User: The target is a STAS/SEC14 domain-containing protein from a Myxococcota bacterium, and the binder is a 65-residue minibinder. All structures and binding outcomes here are computed by a model; none is measured. "Template" means the best design so far.
Target sequence: MLNNYSIQVVENICVVRYHHKPTFSEVLSSINDASNMGEFNRRLWIYEDTADLQSDEIQKVASLCKAKWPVPSKVAIVTPNDHSFGLARMHDVYREQEGVETRVFRTEIEAIVWLSNDNSMRNP
Starting binder, the first template: DEESKDELQLAIIKLAIKIEKMYKMAKKEAKKLPKDKRKSVNEMIDEVFEVMMEVLQILMEKVNN

Folding the sequences together gives this model.
């Protein structure tokens, strides 16, 4: 079965690429698959078009992410498009999780540079 | 094909990480310079880093499309 997303691990960064706008089901599936690759506290989510999630779906995604990655993390989200509503909702998934630092980027190179920086993870 | 695309994506990501490490190393070495030379060397380091990252972004966009 062809997946609508791909997962790569590079330099302890788990990279998830969506090839088209993901459905709610695909978002859940990708979170489960990414978590099964190992425990990575640096994660990169690359969209061409962000998911259209309803409020209850965002709560379910946030709960799943919290269950899968309970440790302090850096999460980068890449979208080339200005999808203010969808982007704001995905940002909400991570913003309220304690110990999760989340940033949004227009390019994956910027995101990778930010994720490779250890300074924000050193906060005793 | 998809295997070549995956290999190029990984290579570009690894290069970006390596260039970031080299940038940080260069900035660290620049701090050892006399104060009157630091500004020009830091500006050169910043410019080279920007150019390299811009090239990688262009390459990644070509690979993705």
């Amino acid at each position: 079965m062809l997946n609508n997303y791909s997962i790569q691990v590079v330099e302890n960064i788990c990279v998830v690429r969506y090839h088209h706008k993901p459905t709610f089901s695909e978002v859940l599936s990708s979170i489960n698959d990414a978590s099964n690759m190992g425990e990575f506290n640096r994660r990169l989510w690359i969209y061409e078009d962000t998911a259209d999630l309803q409020s209850d779906e965002i709560q379910k995604v946030a709960s799943l992410c919290k269950a899968k990655w309970p440790v302090p993390s850096k999460v980068a989200i890449v979208t080339p498009n200005d999808h203010s509503f969808g982007l704001a909702r995905m940002h909400d998934v991570y913003r309220e999780q304690e110990g999760v630092e989340t940033r949004v980027f227009r390019t994956e190179i910027e995101a990778i540079v930010w994720l490779s920086n250890d300074n924000s993870m050193r906060n005793p | 094909d998809e295997e070549s695309k995956d290999e190029l994506q990984l290579a570009i990501i690894k290069l970006a990480i390596k260039i970031e490490k080299m940038y940080k190393m260069a900035k660290k070495e620049a701090k050892k310079l006399p104060k009157d030379k630091r500004k020009s060397v830091n500006e050169m380091i910043d410019e080279v880093f920007e150019v390299m990252m811009e090239v990688l972004q262009i390459l990644m966009e070509k690979v993705n499309n």
I'm thinking about Q9D for the binder. Worth it?

Model: In the template, Gln9 on helix 1 lies against the target's Arg17. Probably not worth it: binding is predicted to fall sharply. The model no longer places the binder reliably, so there are no new contacts to read. An acid beside an arginine would normally look favorable, so the contacts don't explain this result. The template stays as it is.

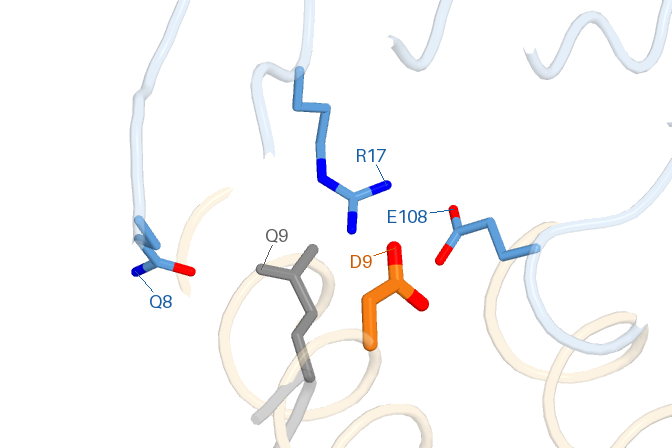
Close-up of Q9D, with the old side chain in gray, the new one in orange and target residues Gln8, Arg17 and Glu108 in blue. The close-ups each come from a single predicted structure, whose polar contacts are dashed; only those that persist from model to model count as bonds in the text.

User: True or false: Q9I + M60L strengthens binding to the target.

Model: Gln9 rests on the target's Arg17, and Met60, on helix 2, rests on its Glu108. False; binding is predicted to get much weaker. Again the binder has no dependable placement. One possible reason is that both new side chains are purely greasy and face charged target residues, but the pair can't be separated. The template is unchanged.

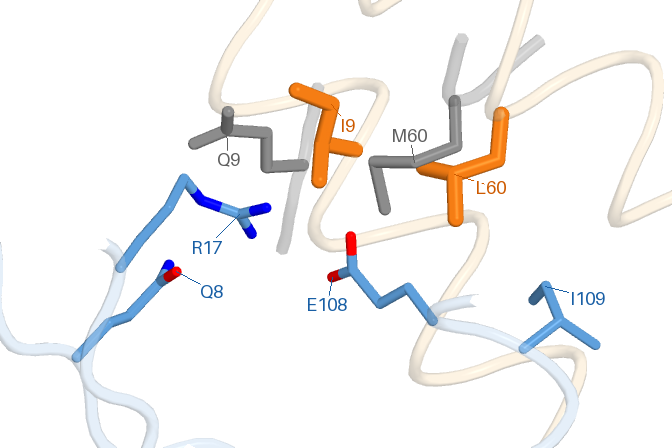
Close-up of Q9I and M60L, with target residues Gln8, Arg17, Glu108 and Ile109.

User: Is the Q9Y + I13Y + M60R mutant a weaker or stronger partner for the target?

Model: Gln9 touches the target's Arg17, Ile13 on helix 1 sits against Val10 and Ile112, and Met60 covers Glu108. Apparently neither; predicted binding is about the same. Tyr9 stays on Arg17. Tyr13 keeps both its contacts and adds hydrogen bonds to Arg17 and Glu108, while Arg60 forms a salt bridge with Glu108 but also sits near the like-charged Arg17. Elsewhere, the binder's Asn64 loses its hydrogen bond to Glu108, and Leu10 and Met53 lose contacts. Those gains and losses may cancel. The template carries on without these mutations.

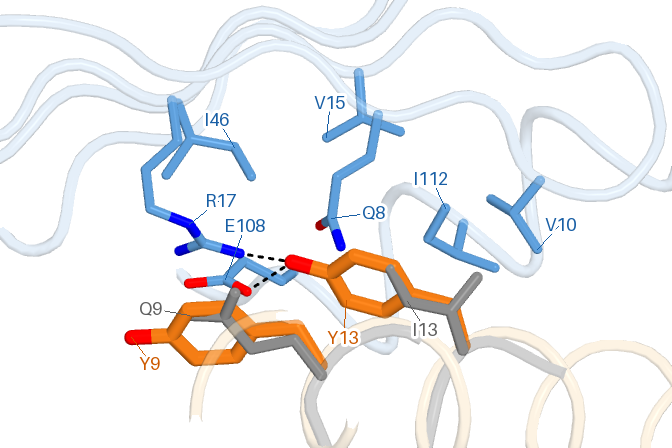
Close-up of Q9Y and I13Y, with target residues including Val10, Arg17, Glu108 and Ile112.

User: Should the A16Y mutant be considered a downgrade from the template?

Model: Ala16, on helix 1, makes a small contact with the target's Ile109. Yes, a marked downgrade, by the model's prediction. The binder is no longer placed with any confidence. The likely reason is size: a bulky aromatic ring replaces a very small side chain where the helix meets the target. Ala16 stays.

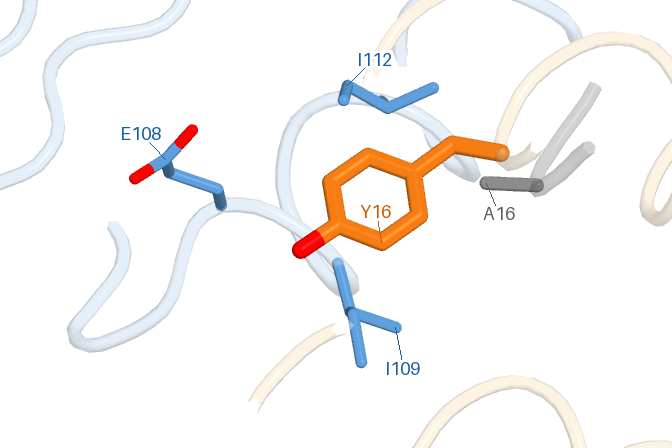
Close-up of A16Y, with target residues Glu108, Ile109 and Ile112.

User: Which direction does binding move with A16P + Q57M + M60I?

Model: Ala16 touches the target's Ile109, Gln57 on helix 2 lies against Thr107 and Ile109, and Met60 sits on Glu108. Downward, and by a lot, in the prediction. No trustworthy interface remains to describe. Proline tends to disrupt a helix when placed inside one, which may contribute, though three mutations arrive together and none can be singled out. The template is kept.

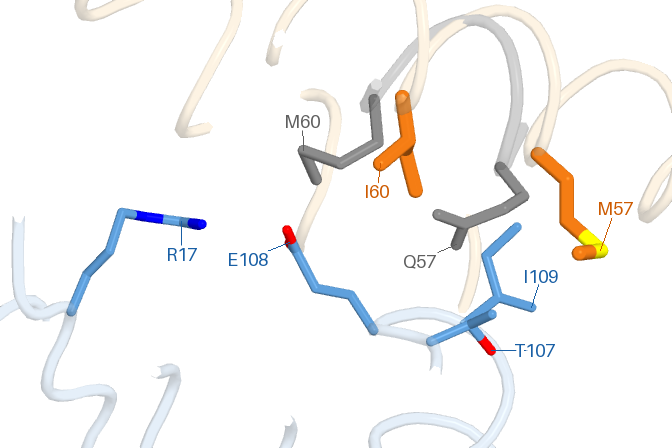
Close-up of Q57M and M60I, with target residues Arg17, Thr107, Glu108 and Ile109.

User: What about K14R + F49I + Q57R? Worth it?

Model: Lys14, on helix 1, lies along the target's Val10; Phe49, on helix 2, covers Val113; Gln57 contacts Thr107 and Ile109. Probably not; binding is predicted to fall. The whole binder shifts. Arg14 has only a faint contact with Val10, Ile49 leaves Val113 for a slight brush with Arg122, and Arg57 keeps Ile109 but loses Thr107. Ile49 is smaller than Phe and lacks its ring, which may weaken its hold, but the trio hides each mutation's share. The template does not change.

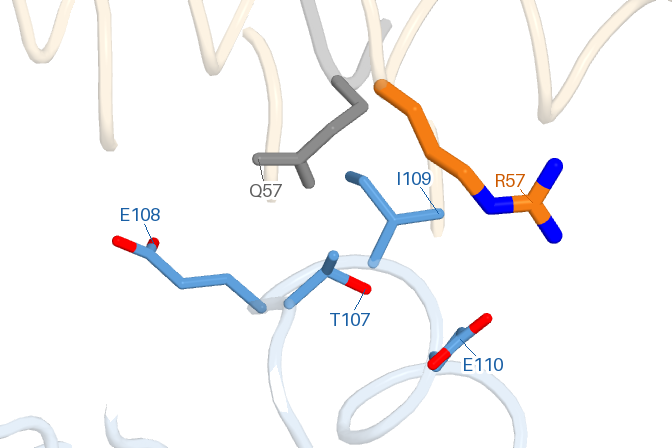
Close-up of Q57R, with target residues Thr107, Glu108, Ile109 and Glu110.

User: True or false: Q9Y + E20T + K21R strengthens binding.

Model: Gln9 sits on the target's Arg17, Glu20 on helix 1 lies against Val113, and Lys21, next to it, has a marginal contact with Glu11. False; the model expects weaker binding. Yet Tyr9 now touches Gln8 as well as Arg17 and hydrogen-bonds to Arg17 and Glu108, and Thr20 reaches both Val113 and Ser116. Only Arg21 ends up without a lasting contact. The contacts don't account for the drop, and the three mutations aren't separated. The template stands.

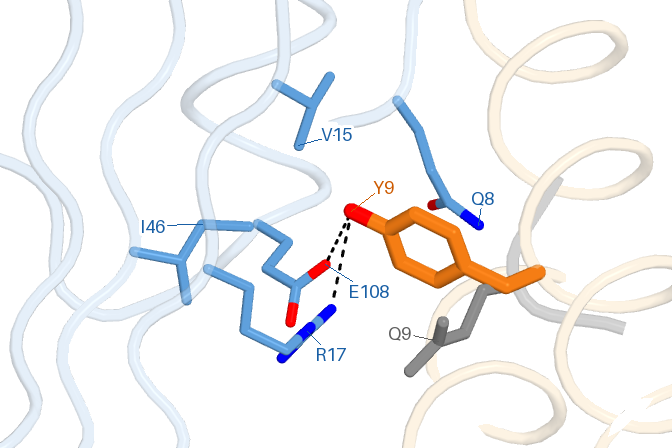
Close-up of Q9Y, with target residues including Gln8, Arg17 and Glu108.

User: Is the I13L mutant a weaker or stronger partner?

Model: Ile13 nestles against the target's Val10 and Ile112. Stronger, it appears: predicted binding improves. Leu13 keeps both contacts and adds Val15, although the binder's Leu10 lets go of Gln8. Leucine is as greasy as isoleucine but shaped differently, which may let it cover more of this hydrophobic patch. Leu13 is carried forward into the template.

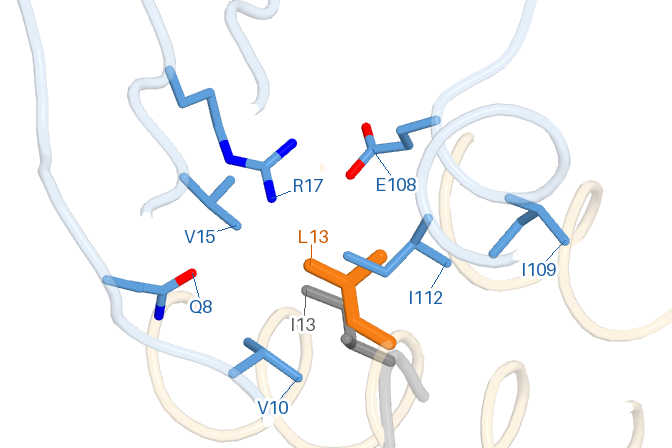
Close-up of I13L, with target residues including Val10, Val15 and Ile112.

User: On that template, is I17H + Q57K a downgrade?

Model: Ile17, on helix 1, contacts the target's Glu11, Ile112 and Ser116; Gln57 lies on Thr107 and Ile109. No, a predicted upgrade. His17 gives up Ile112 but touches Val10, Glu11 and Ser116, with a hydrogen bond to Ser116. Lys57 keeps Ile109 and forms a salt bridge with Glu110. Polar and charged partners probably suit these residues better, though the two mutations can't be credited separately. Leu13 also shifts, trading Val10 for Glu108. Both mutations join the template.

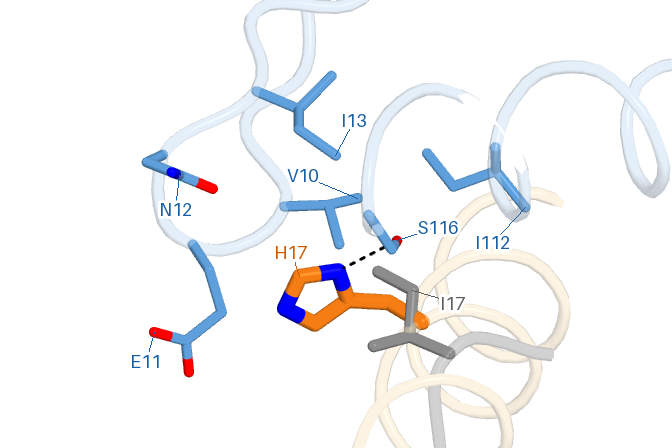
Close-up of I17H, with target residues including Val10, Glu11 and Ser116.

User: Which direction does binding move with D6L + E20T + K24N?

Model: Asp6, near the start of helix 1, hydrogen-bonds to the target's Gln8 through its backbone. Glu20 touches Val113 and Ser116, and Lys24, further along the helix, hydrogen-bonds to Asn117. Upward, the model predicts. Leu6 keeps the backbone bond and lays its side chain on Ser6. Thr20 holds both its contacts, while Asn24 loses its hydrogen bond and only grazes Ser116 and Asn117. Nearby, Lys21 gains a salt bridge with Glu11, and His17 a hydrogen bond to it. These new contacts may outweigh the one lost at position 24, but the trio shares the credit. All three enter the template.

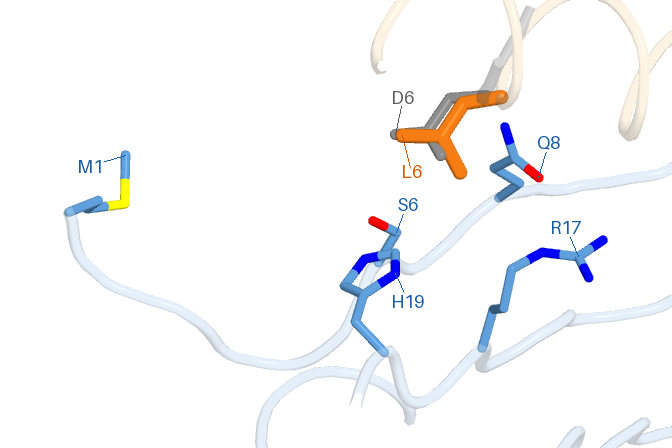
Close-up of D6L, with target residues including Ser6, Gln8 and Arg17.

User: I'm thinking about L13E for the new template. Worth it?

Model: Leu13 now rests on the target's Glu108 and Ile112. Probably not; binding is predicted to weaken. Glu13 keeps those contacts and gains a salt bridge with Arg17, but its negative charge sits close to that of Glu108, and the binder's Asn64 loses its hydrogen bond to Glu108. Repulsion between the two acids is the likely cost. Leu13 remains in the template.

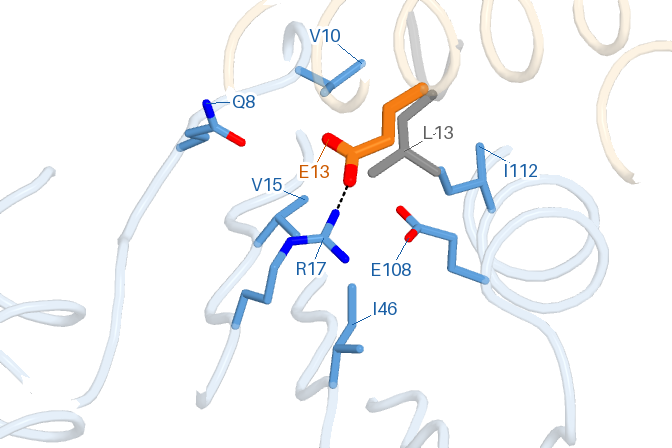
Close-up of L13E, with target residues including Arg17, Glu108 and Ile112.

User: True or false: L13E + K21R strengthens binding.

Model: Leu13 covers the target's Glu108 and Ile112, and Lys21 is salt-bridged to Glu11. False; binding is predicted to get weaker. Glu13 again pairs with Arg17 while crowding Glu108. Arg21 abandons Glu11 for a salt bridge with Asp118, and the backbone bond from Leu6 to Gln8 disappears, as does Asn64's bond to Glu108. The acid at position 13 is a plausible cause, since L13E alone also lowers predicted binding; the share of K21R is unclear. The template holds.

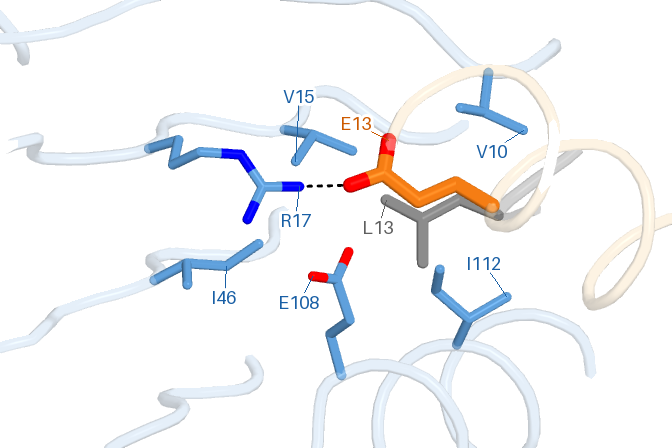
Close-up of L13E from the L13E + K21R mutant, with target residues including Arg17, Glu108 and Ile112.

User: Is the Q9R + M44A + K62P mutant weaker or stronger?

Model: Gln9 now both touches and hydrogen-bonds to the target's Arg17. Met44 and Lys62, both on helix 2, have no lasting target contact. Weaker, it appears from the prediction. Arg9 still lies against Arg17 but without the hydrogen bond, and positions 44 and 62 remain out of contact. Two positive charges side by side probably hurt, although the other two mutations could matter too. The template keeps Gln9, Met44 and Lys62.

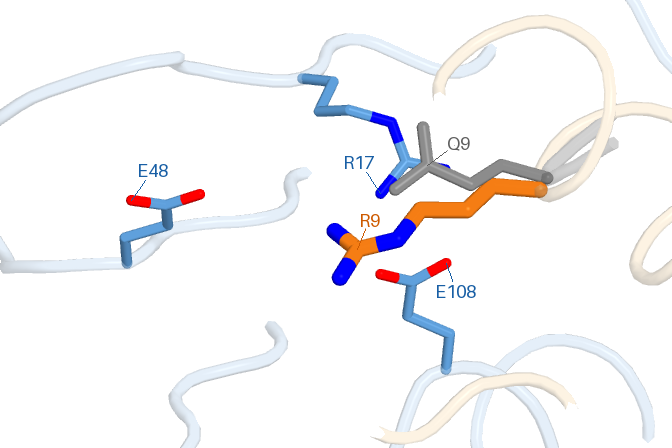
Close-up of Q9R, with target residues Arg17, Glu48 and Glu108.

User: Is M53I a downgrade from the template?

Model: Met53, on helix 2, sits against the target's Ile109 and Val113. No, essentially a lateral move in predicted binding. Ile53 keeps Val113 and drops Ile109; the binder's Met60 picks up Ile109 while Leu56 loses it. One greasy side chain replaces another, which may be why little changes. Met53 stays.

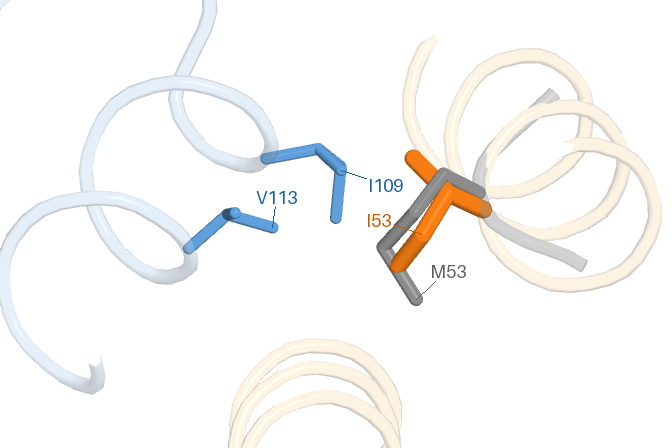
Close-up of M53I, with target residues Ile109 and Val113.

User: And which direction does binding move with L56F?

Model: Leu56, on helix 2, rests on the target's Ile109. Nowhere; predicted binding stays about flat. Phe56 makes the same contact, so the added ring seems to bring nothing extra. The template retains Leu56.

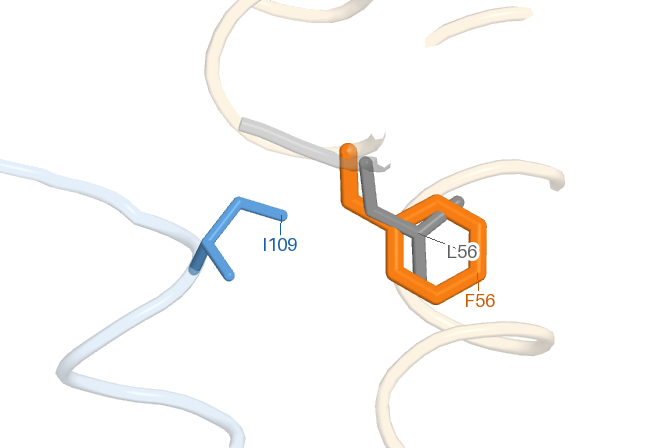
Close-up of L56F, with target residue Ile109.

User: Would F49H + N64Q be worth it?

Model: Phe49 covers the target's Val113, and Asn64, near the end of helix 2, hydrogen-bonds to Glu108. Not for binding; no real change is predicted. His49 still covers Val113 and Gln64 still bonds to Glu108. Both replacements preserve the contacts, which fits the flat result. The template stays put.

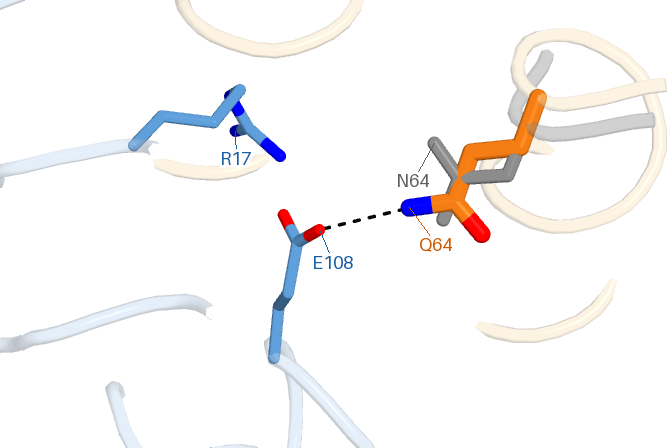
Close-up of N64Q, with target residues Arg17 and Glu108.

User: So which design is best overall?

Model: The current template, which carries D6L, I13L, I17H, E20T, K24N and Q57K. Its predicted binding is far better than the starting design's.
Final binder: DEESKLELQLAILKLAHKITKMYNMAKKEAKKLPKDKRKSVNEMIDEVFEVMMEVLKILMEKVNN

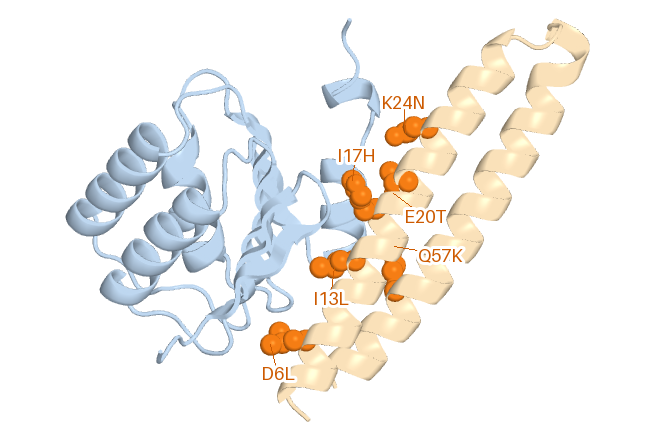
The whole final complex, with the target in pale blue, the binder in pale orange and the side chains that differ from the start as orange spheres.

User: What does this target want from a binder?

Model: The predictions favor a greasy core flanked by matched polar contacts. On helix 1, position 13 wants a hydrophobic side chain: Leu beats Ile on its own, and Glu does worse near the target's Glu108. Position 16 should stay small; Tyr is strongly disfavored, and Pro appears only in a poor trio. Position 9 is best left as Gln beside Arg17. Asp fails alone, Ile and Arg appear only in losing combinations, and Tyr never helps.

His17 and Lys57 look useful near Ser116 and Glu110, but they are tested together. So are Leu6, Thr20 and Asn24, and Thr20 also appears in an earlier losing trio. Lys21 suits Glu11; Arg there appears only in weaker combinations.

On helix 2, positions 49, 53 and 56 cover Val113 and Ile109. Met53 and Leu56 each tolerate another hydrophobic residue. His49 seems acceptable alongside Gln64, while Ile49 appears only in a losing trio. Position 64 wants a polar side chain that can reach Glu108. Met60 is safest kept, since none of its replacements comes with a gain.

Above all, avoid like charges near Arg17 or Glu108, and bulk at position 16. An added contact alone is no guarantee: several mutants gain them without any predicted improvement.